The target was the ribonuclease P protein component from Candidatus Atelocyanobacterium thalassa.

Target sequence: MGLPKNNRLRHYKAFKSVYKRGECYQSSQFIMHSLFDTNKNHQILPTQFGISISQKVSKKAIVRNYLKRQVKSVIRTFLPKIVSGYQVVIVVKKQPQVCQYNIFLREIKELLINAKIVYGY

Starting nanobody, numbered sequentially along its chain: QVQLVESGGGLVQPGGSLRLSCAASGSSVFILLMGWYRQAPGEQRESVASMYHHGITNYADSVKGRFTISRDNAKNTVALQMNSLKPEDTAVYYCHALTALSYNWREYWGQGTQVTVSS

Folding the sequences together gives this model.
């Protein structure tokens, strides 16, 4: 099961904007870019996530899609405490050999805390 | 439930200064945005200044350079330092707060504090 529709960063221009204008955070497995932005109507929109897998991780689409699903699963565990108004791109830059989900969980939590995107940790 | 309590209003001469203060009371709750609106008699309520939890600020053009907003996230307080006050700043000033986690969007307003700038 993927992310809720309103939490999906979908448009290529949105990805480019986050890469160009966003703050950058790094961990062993990930690079995270975050941009806090509100729409023109002064409304706070739900935070949107995009996930990218470096081809250095795998050239096989089935592997990249599996990794995307794992990252989405981790993000879903934090959604109740996600602060609205961010556009976030998470890039998987390498895959751990063992304990992949636990490492993803720990590192993504730390990235979100450091970027002030989650509340209550 | 969040309740907002303002203080610091009053009467001041043109060119003077006032500091408005607002405290959010209630259980531990995340407040994304805190700020100030104002309303003069017969006018619409307008935004004056606001600050997000991570420090980004917005100011109305009419107050830029004269007003400074500050925020203490640990105490859930916001303050507005108003310098070089003008008669046109006379209004009721309202504290405003927005909570927005995921899709749980809530807006809160204070009861207002009067600011009067008069010779």
């Amino acid at each position: 099961m993927g992310l809720p529709k309103n939490n999906r960063l979908r448009h290529y221009k949105a990805f480019k904007s986050v890469y160009k204008r966003g703050e950058c955070y790094q961990s062993s497995q990930f690079i995270m870019h975050s941009l806090f932005d509100t729409n023109k109507n002064h409304q706070i929109l739900p935070t949107q996530f995009g996930i990218s897998i470096s081809q250095k991780v795998s050239k096989k689409a089935i592997v990249r899609n599996y990794l995307k699903r794992q990252v989405k699963s981790v993000i879903r565990t934090f959604l109740p405490k996600i602060v609205s108004g961010y556009q976030v791109v998470i890039v998987v830059k390498k895959q751990p050999q063992v304990c992949q989900y636990n490492i993803f969980l720990r590192e993504i939590k730390e990235l979100l805390i450091n970027a002030k995107i989650v509340y209550g940790y | 439930q969040v309740q907002l309590v303002e203080s610091g209003g009053g009467l001041v001469q043109p060119g003077g200064s006032l500091r408005l203060s607002c405290a959010a009371s209630g259980s531990s709750v995340f407040i994304l945005l805190m700020g100030w609106y104002r309303q003069a008699p017969g006018e619409q309520r307008e935004s004056v200044a606001s600050m997000y939890h991570h420090g980004i600020t917005n100011y109305a053009d009419s107050v830029k350079g004269r007003f400074t907003i500050s925020r203490d996230n640990a105490k859930n307080t916001v303050a507005l330092q108003m310098n070089s006050l003008k008669p046109e700043d006379t209004a009721v000033y309202y504290c405003h707060a927005l909570t927005a986690l995921s899709y749980n969007w809530r807006e809160y307003w204070g009861q207002g504090t009067q600011v009067t700038v008069s010779s």

All structures and binding outcomes described here were computed predictions, not measurements.

The first step made the binder mutations I56V and T99Q, which were predicted to render it far less potent at binding the target than the starting design. In CDR2, I56 had only grazed target F36, and T99 in CDR3 had no consistent partner. The variant could not be placed reliably on the target, a loss that these sparse contacts did not explain. The starting design remained the running best.

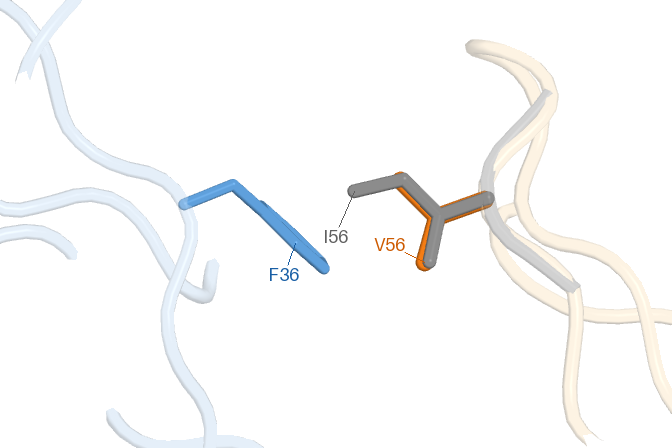
I56V overlaid on the earlier pose near target F36, with the old side chain gray, the new one orange and the target blue. Here and below, any dashes link polar atoms that lie close in one sampled model; the discussion ignores those that don't recur across predictions.

Following H54N and W105R, the binder was predicted to bind more strongly. H54 had rested against target F36 and Y86, whereas the smaller asparagine only brushed those rings and K116. W105 had lacked a steady contact, but arginine in its place hydrogen-bonded to the backbone of target H42. Binder L101 and S102 also gained packing against target K81 and P80, respectively. Trading an unengaged aromatic ring for a flexible hydrogen-bond donor may have helped, although neither mutation was tested alone. Both were carried forward.

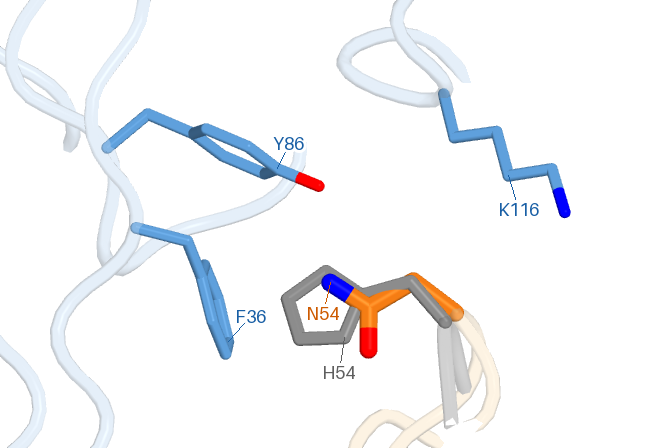
H54N beside target F36, Y86 and K116.

After F30I and L98V, the binder was expected to bind far more loosely than the running best. F30 in CDR1 had lain against target V83 and Y119, while L98 had lightly touched target I44. No dependable pose emerged. A branched aliphatic side chain may have been a poor substitute for the broad ring at position 30, though shortening L98 could also have mattered. The pair was discarded.

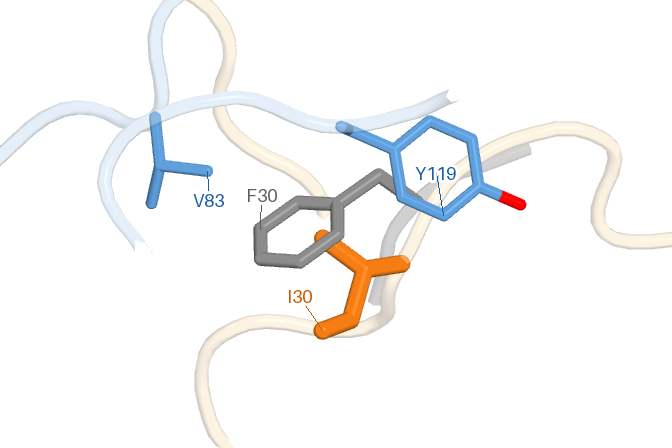
F30I beside target V83 and Y119.

The L32Y, L98F and L101F variant was set against the running best, and its predicted binding was far inferior. L32 had contacted target F36 and I44, L98 had skimmed I44, and L101 had met target K81, V83 and Y119. With all three leucines replaced by aromatics, the binder had no clear placement. The larger, rigid rings may have crowded these surfaces, and none was kept.

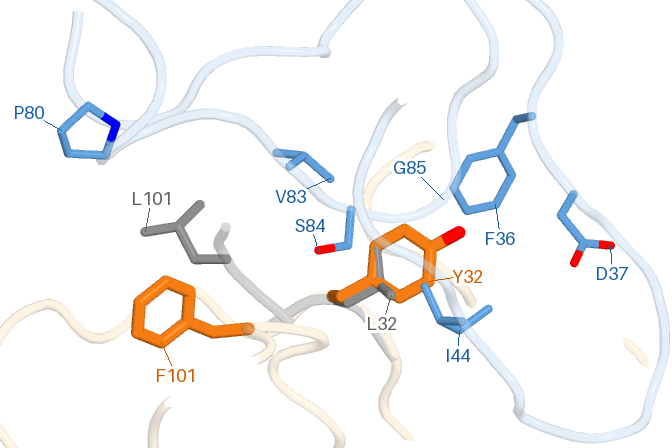
L101F and L32Y overlaid on the earlier pose, near target F36, I44, P80 and V83.

With L32F, N54D and N58Y, the modelled complex seemed much more loosely bound, and the running best stood. L32 had sat against target F36 and I44, N54 had brushed target F36, Y86 and K116, and N58 had no regular partner. The new pose was too uncertain to interpret. Added bulk at position 32 was again a possible cause, as was the cost of stripping water from a charged aspartate beside aromatic rings.

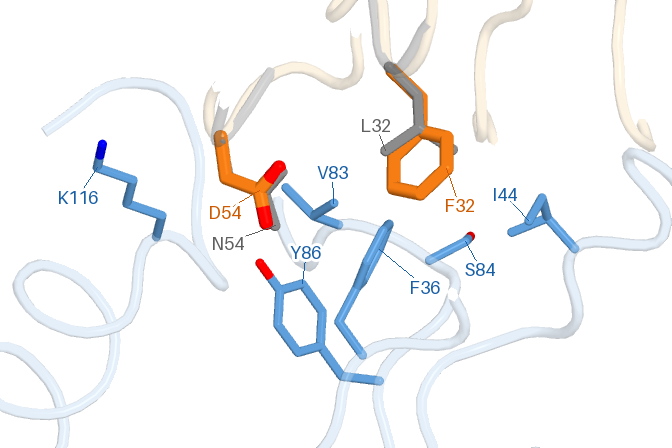
L32F and N54D overlaid on the earlier pose, near target F36, I44, Y86 and K116.

Y52I and A100S were predicted to leave the binder far less potent at binding than the running best. Y52 had leaned on target F36, and the backbone of A100 had hydrogen-bonded to target S84. The variant found no convincing position and was dropped. Serine could in principle make the same backbone bonds, so the loss may have reflected either a poor fit for its hydroxyl or the missing ring at position 52.

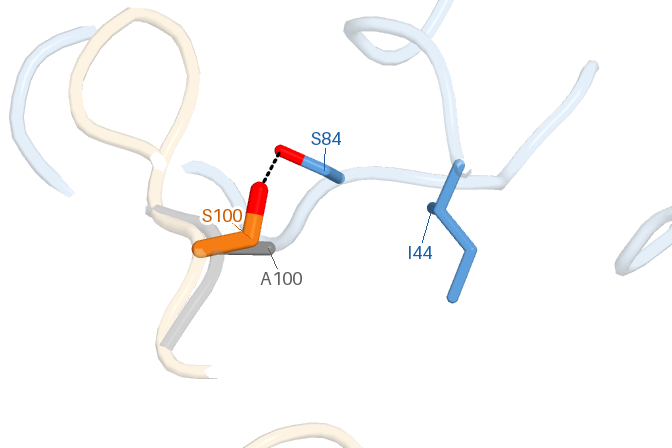
A100S beside target I44 and S84.

Following F30P and N54D, computed binding was much weaker, and neither mutation was retained. Proline removed the ring that had met target V83 and Y119 and may also have distorted CDR1. Aspartate again introduced a charge where N54 had bordered target F36, Y86 and K116. Without a trustworthy pose, these possible effects could not be examined.

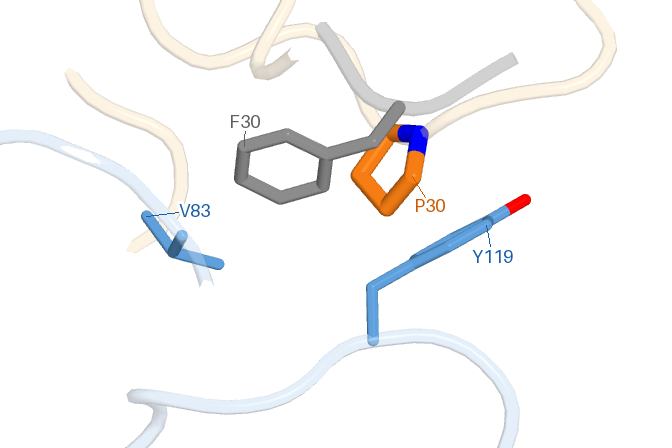
F30P overlaid on the earlier pose, near target V83 and Y119.

After L33R and T99Q, the binder was expected to bind far tighter. L33 had packed against target H42, whereas R33 only grazed target I44, and position 99 still had no steady partner. Elsewhere, binder N54 gained a hydrogen bond to target Y86, and binder N58 reached target K40. One backbone bond to target S84 passed from A100 to L101, while the packing of L101 on target K81 and S102 on target P80 disappeared.

The mutated residues' own contacts did not explain the gain, which may have come from a resettling of the loops. T99Q had also been part of the unfavorable first step, so its effect could not be judged apart from its companions. This variant became the running best.

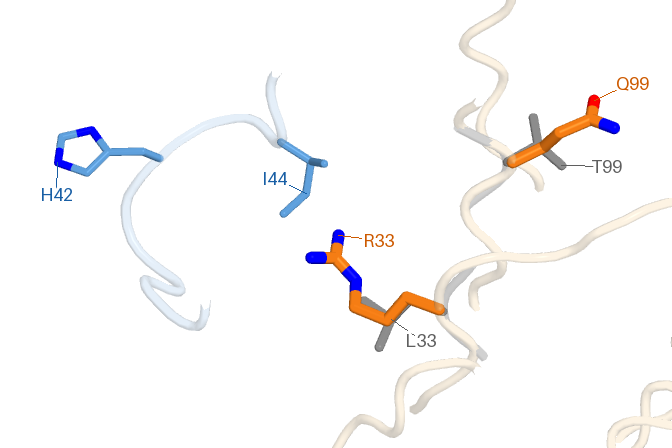
L33R and T99Q with target H42 and I44.

When the I56V, N58E and S102T variant was compared with the running best, its predicted binding was superior. V56 kept the contact with target F36 but gave up T38, to which binder E58 now hydrogen-bonded, replacing the packing of N58 on target K40. T102 retained bonds to the backbones of target L79 and I82, lost a further bond to I82, and added packing against L79. Threonine's extra methyl group plausibly supplied nonpolar contact while preserving a useful hydroxyl, though its share of the gain was not isolated. All three mutations were carried forward.

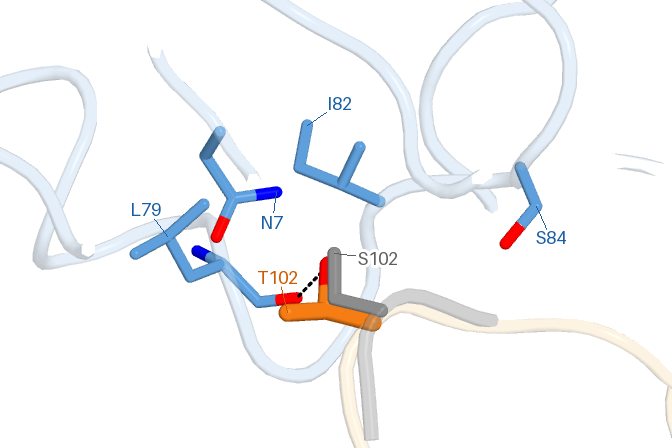
S102T among target N7, L79, I82 and S84.

With N54L and R105N, the predicted complex seemed more loosely bound. Leucine lay against target F36, Y86 and K116 but could not reproduce asparagine's hydrogen bond to Y86, and neighboring binder H53 lost its bond to the K116 backbone. N105 gave up arginine's faint contacts with target Q43 and I44, and binder L98 no longer packed against I44. Nonpolar contact apparently did not make up for the lost interactions, and the pair was set aside.

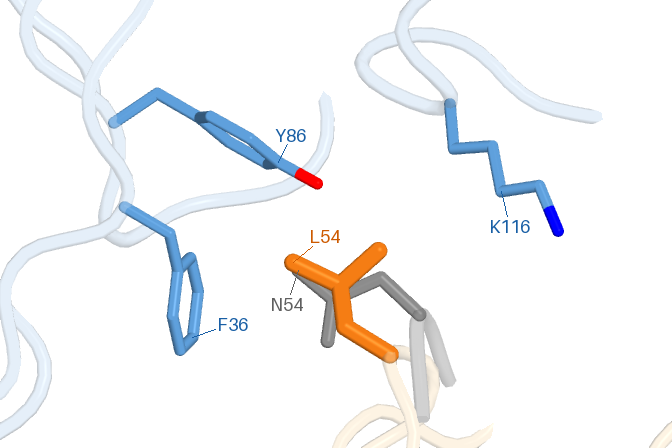
N54L beside target F36, Y86 and K116.

E58Y and R105Q were predicted to leave the binder about as potent at binding as the running best. Position 58 exchanged a hydrogen bond to target T38 for packing against target H42. Q105 still brushed target I44 but no longer Q43, and binder H53 lost its contact with target F36. Both mutated positions appeared tolerant, although opposing effects could have cancelled. The running best was unchanged.

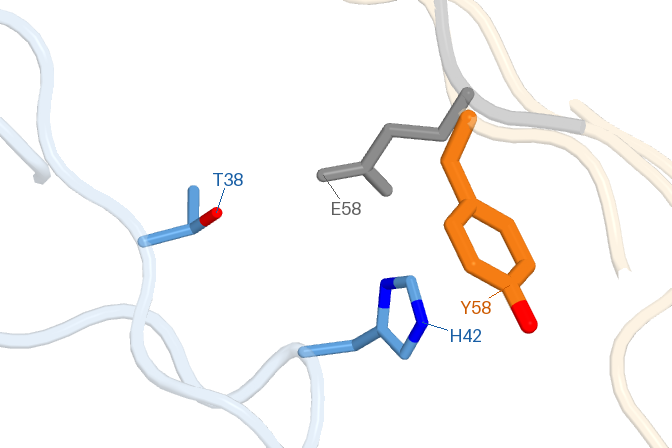
E58Y beside target T38 and H42.

Following Y52S and Y103I, the binder was computed to bind far more weakly. Y52 had spanned target F36, T38 and I44, but serine reached only F36. Likewise, Y103 had covered target L79 and P80, but isoleucine reached only P80. Each tyrosine probably served by bridging neighboring target residues, and new packing between binder T102 and target I82 did not appear to compensate. Both tyrosines were kept.

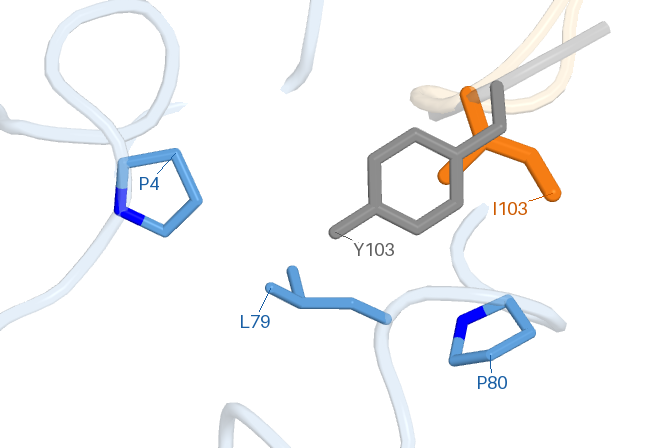
Y103I near target P4, L79 and P80.

After L32Y and Y52R, much looser binding was predicted, and the variant was dropped. L32 and Y52 had shared target F36 and I44, with Y52 also touching T38. No reliable arrangement was found for the new side chains. Enlarging one while placing a charge on the other may have disrupted this largely hydrophobic cluster, consistent with earlier steps at both positions.

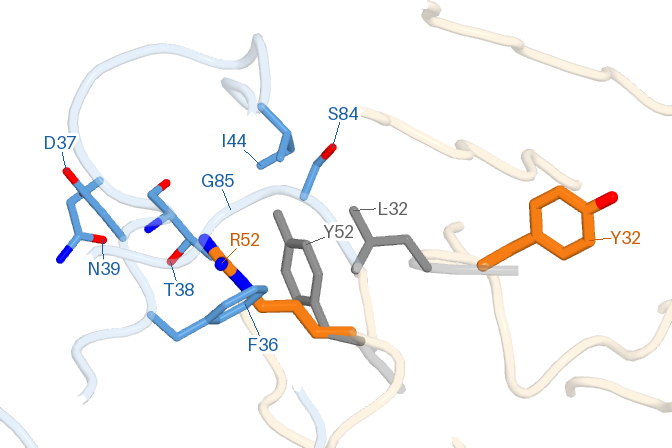
L32Y and Y52R overlaid on the earlier pose, near target F36, T38 and I44.

The H53K, N54Y and L98A variant was set against the running best, and its computed binding was far inferior. H53 had packed against target F36 and Y86 while hydrogen-bonding to Y86 and the K116 backbone. N54 had also bonded to Y86, and L98 had rested on target I44. The binder's placement became uncertain, perhaps because flexible lysine and bulky tyrosine could not rebuild this compact network, or because alanine fell short of I44. None was adopted.

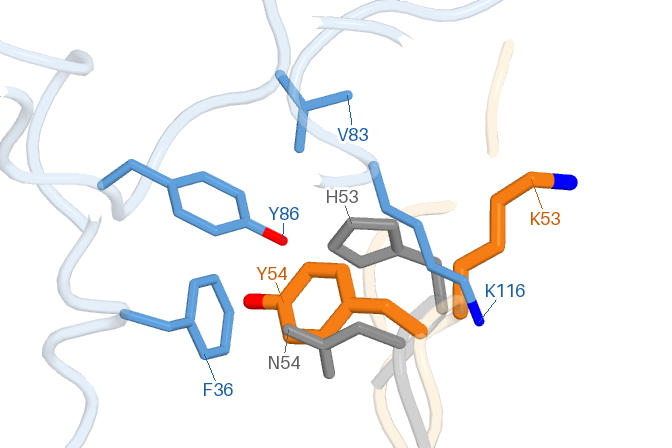
N54Y and H53K overlaid on the earlier pose, near target F36, V83, Y86 and K116.

With H53L and R105M, the modelled complex seemed far more loosely bound and had no well-defined pose. Leucine lacked the ring nitrogens that let histidine bond to target Y86 and the K116 backbone. R105 had only skimmed target Q43 and I44, and glutamine had seemed tolerated there, so losing H53 was the likelier cause. The running best stood.

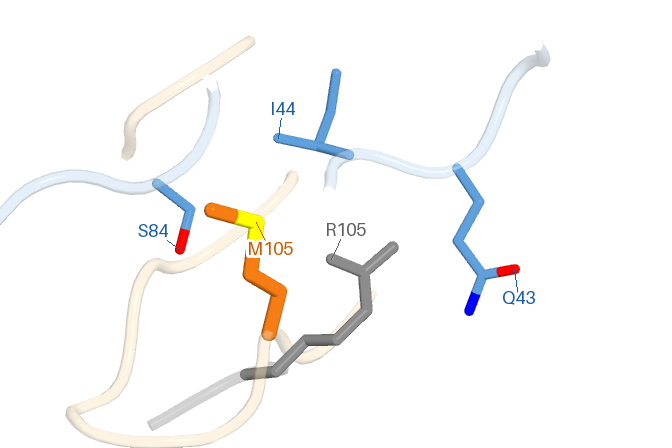
R105M overlaid on the earlier pose, near target Q43, I44 and S84.

F30Y and A100M were predicted to make the binder much less potent at binding than the running best. Yet Y30 still met target V83 and Y119, and M100 kept the backbone bonds to target S84 while adding packing against I44 and S84. The backbone of binder S28 also gained a bond to Y119. However, binder N54 lost its bond to target Y86, and L98 lost its packing against I44. The larger residues may have displaced other parts of the interface, but the contacts did not fully explain so large a loss. Neither was kept.

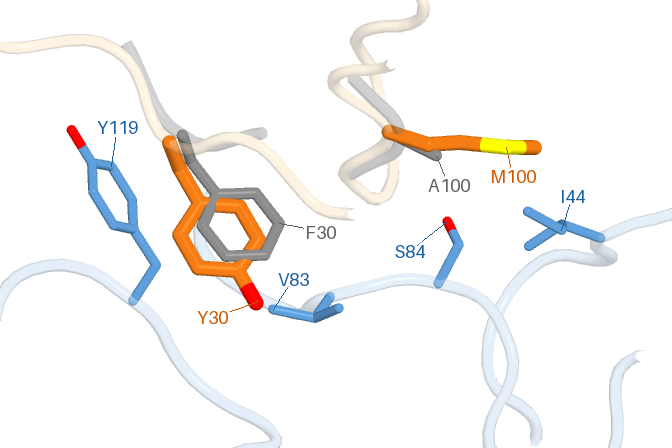
A100M and F30Y with target I44, V83, S84 and Y119.

Following N54Q and A100T, the binder was expected to bind much more weakly. Q54 preserved the hydrogen bond to target Y86 and packed against F36 and Y86, but no longer K116. T100 kept its backbone bonds to target S84 and added packing there. Binder H53, however, lost its packing against both aromatic rings and its bond to Y86, while binder E58 gained contacts with target H42. The longer glutamine may have pushed H53 aside, although added bulk at position 100 was also suspect. The pair was discarded.

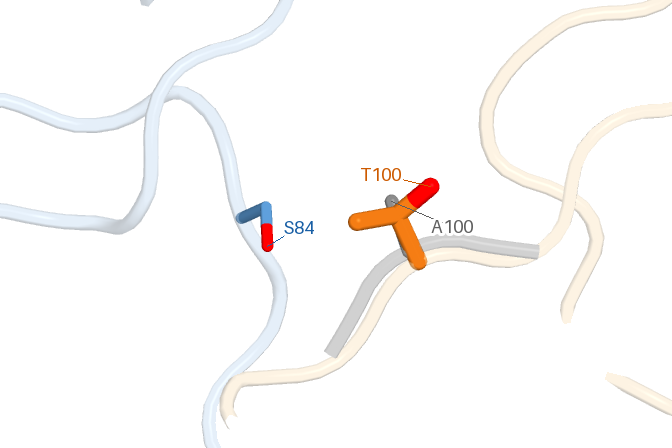
A100T beside target S84.

After N54L and V56Q, the binder was predicted to bind more loosely, and the running best stood. L54 again lay against target F36, Y86 and K116 without bonding to Y86, while the polar Q56 only grazed F36, where valine had packed. As in the earlier N54L variant, binder H53 lost its bond to the K116 backbone and binder L101 gained a backbone bond to target S84. This recurrence with a different companion mutation suggested that leucine itself disturbed the network.

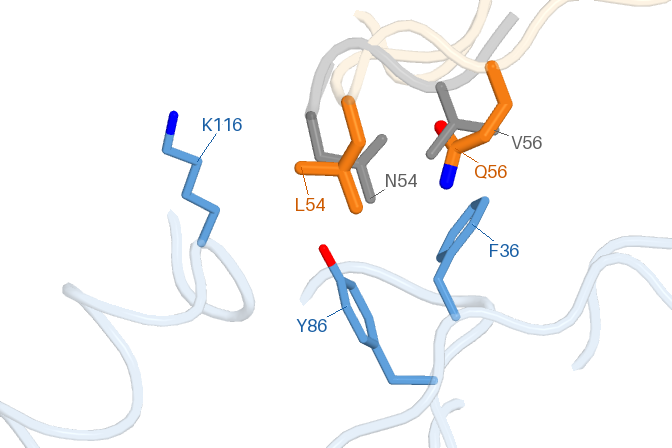
N54L and V56Q with target F36, Y86 and K116.

The best design overall carried L33R, H54N, I56V, N58E, T99Q, S102T and W105R. Its predicted binding was far better than that of the starting nanobody, and its interface was modelled with confidence.

Final sequence: QVQLVESGGGLVQPGGSLRLSCAASGSSVFILRMGWYRQAPGEQRESVASMYHNGVTEYADSVKGRFTISRDNAKNTVALQMNSLKPEDTAVYYCHALQALTYNRREYWGQGTQVTVSS

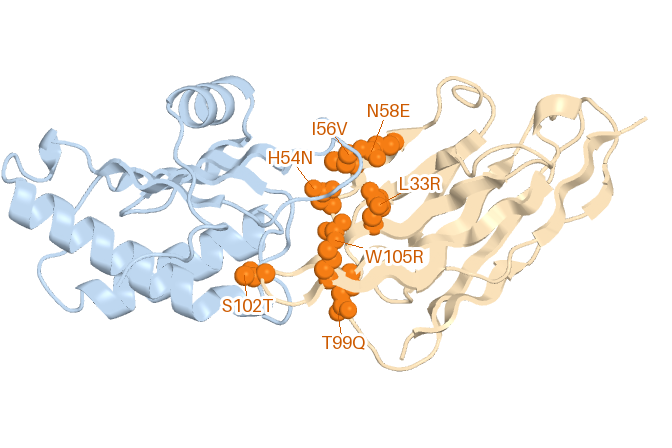
The whole final complex, with the target pale blue, the binder pale orange and the side chains that differ from the start as orange spheres.

Because mutations always came in groups, the preferences of individual positions remained inferences. Around target F36 and I44, the predictions favored a hydrophobic cluster of binder residues: aromatic Y52, medium-sized aliphatic L32 and L98, and V56 at its edge. Beside target Y86 and K116, they favored the compact hydrogen-bonding side chains of binder H53 and N54. Binder F30 supplied a ring against target V83 and Y119, with L101 also resting on V83.

In CDR3, the favored design kept a small A100, whose backbone bonded to target S84. T102 offered both hydrogen bonding and packing at target L79, along with a backbone bond to I82, and aromatic Y103 covered target L79 and P80. Binder R33 and Q99 were favored as a pair despite little direct contact, while positions 58 and 105 seemed to allow some variety.

The predictions disfavored variants that put aromatics at binder position 32, enlarged A100, replaced F30, Y52, H53 or L98, or exchanged N54 for an acidic, longer or hydrophobic residue. Extra packing did not improve predicted binding when it came with the loss of hydrogen bonds from H53 or N54.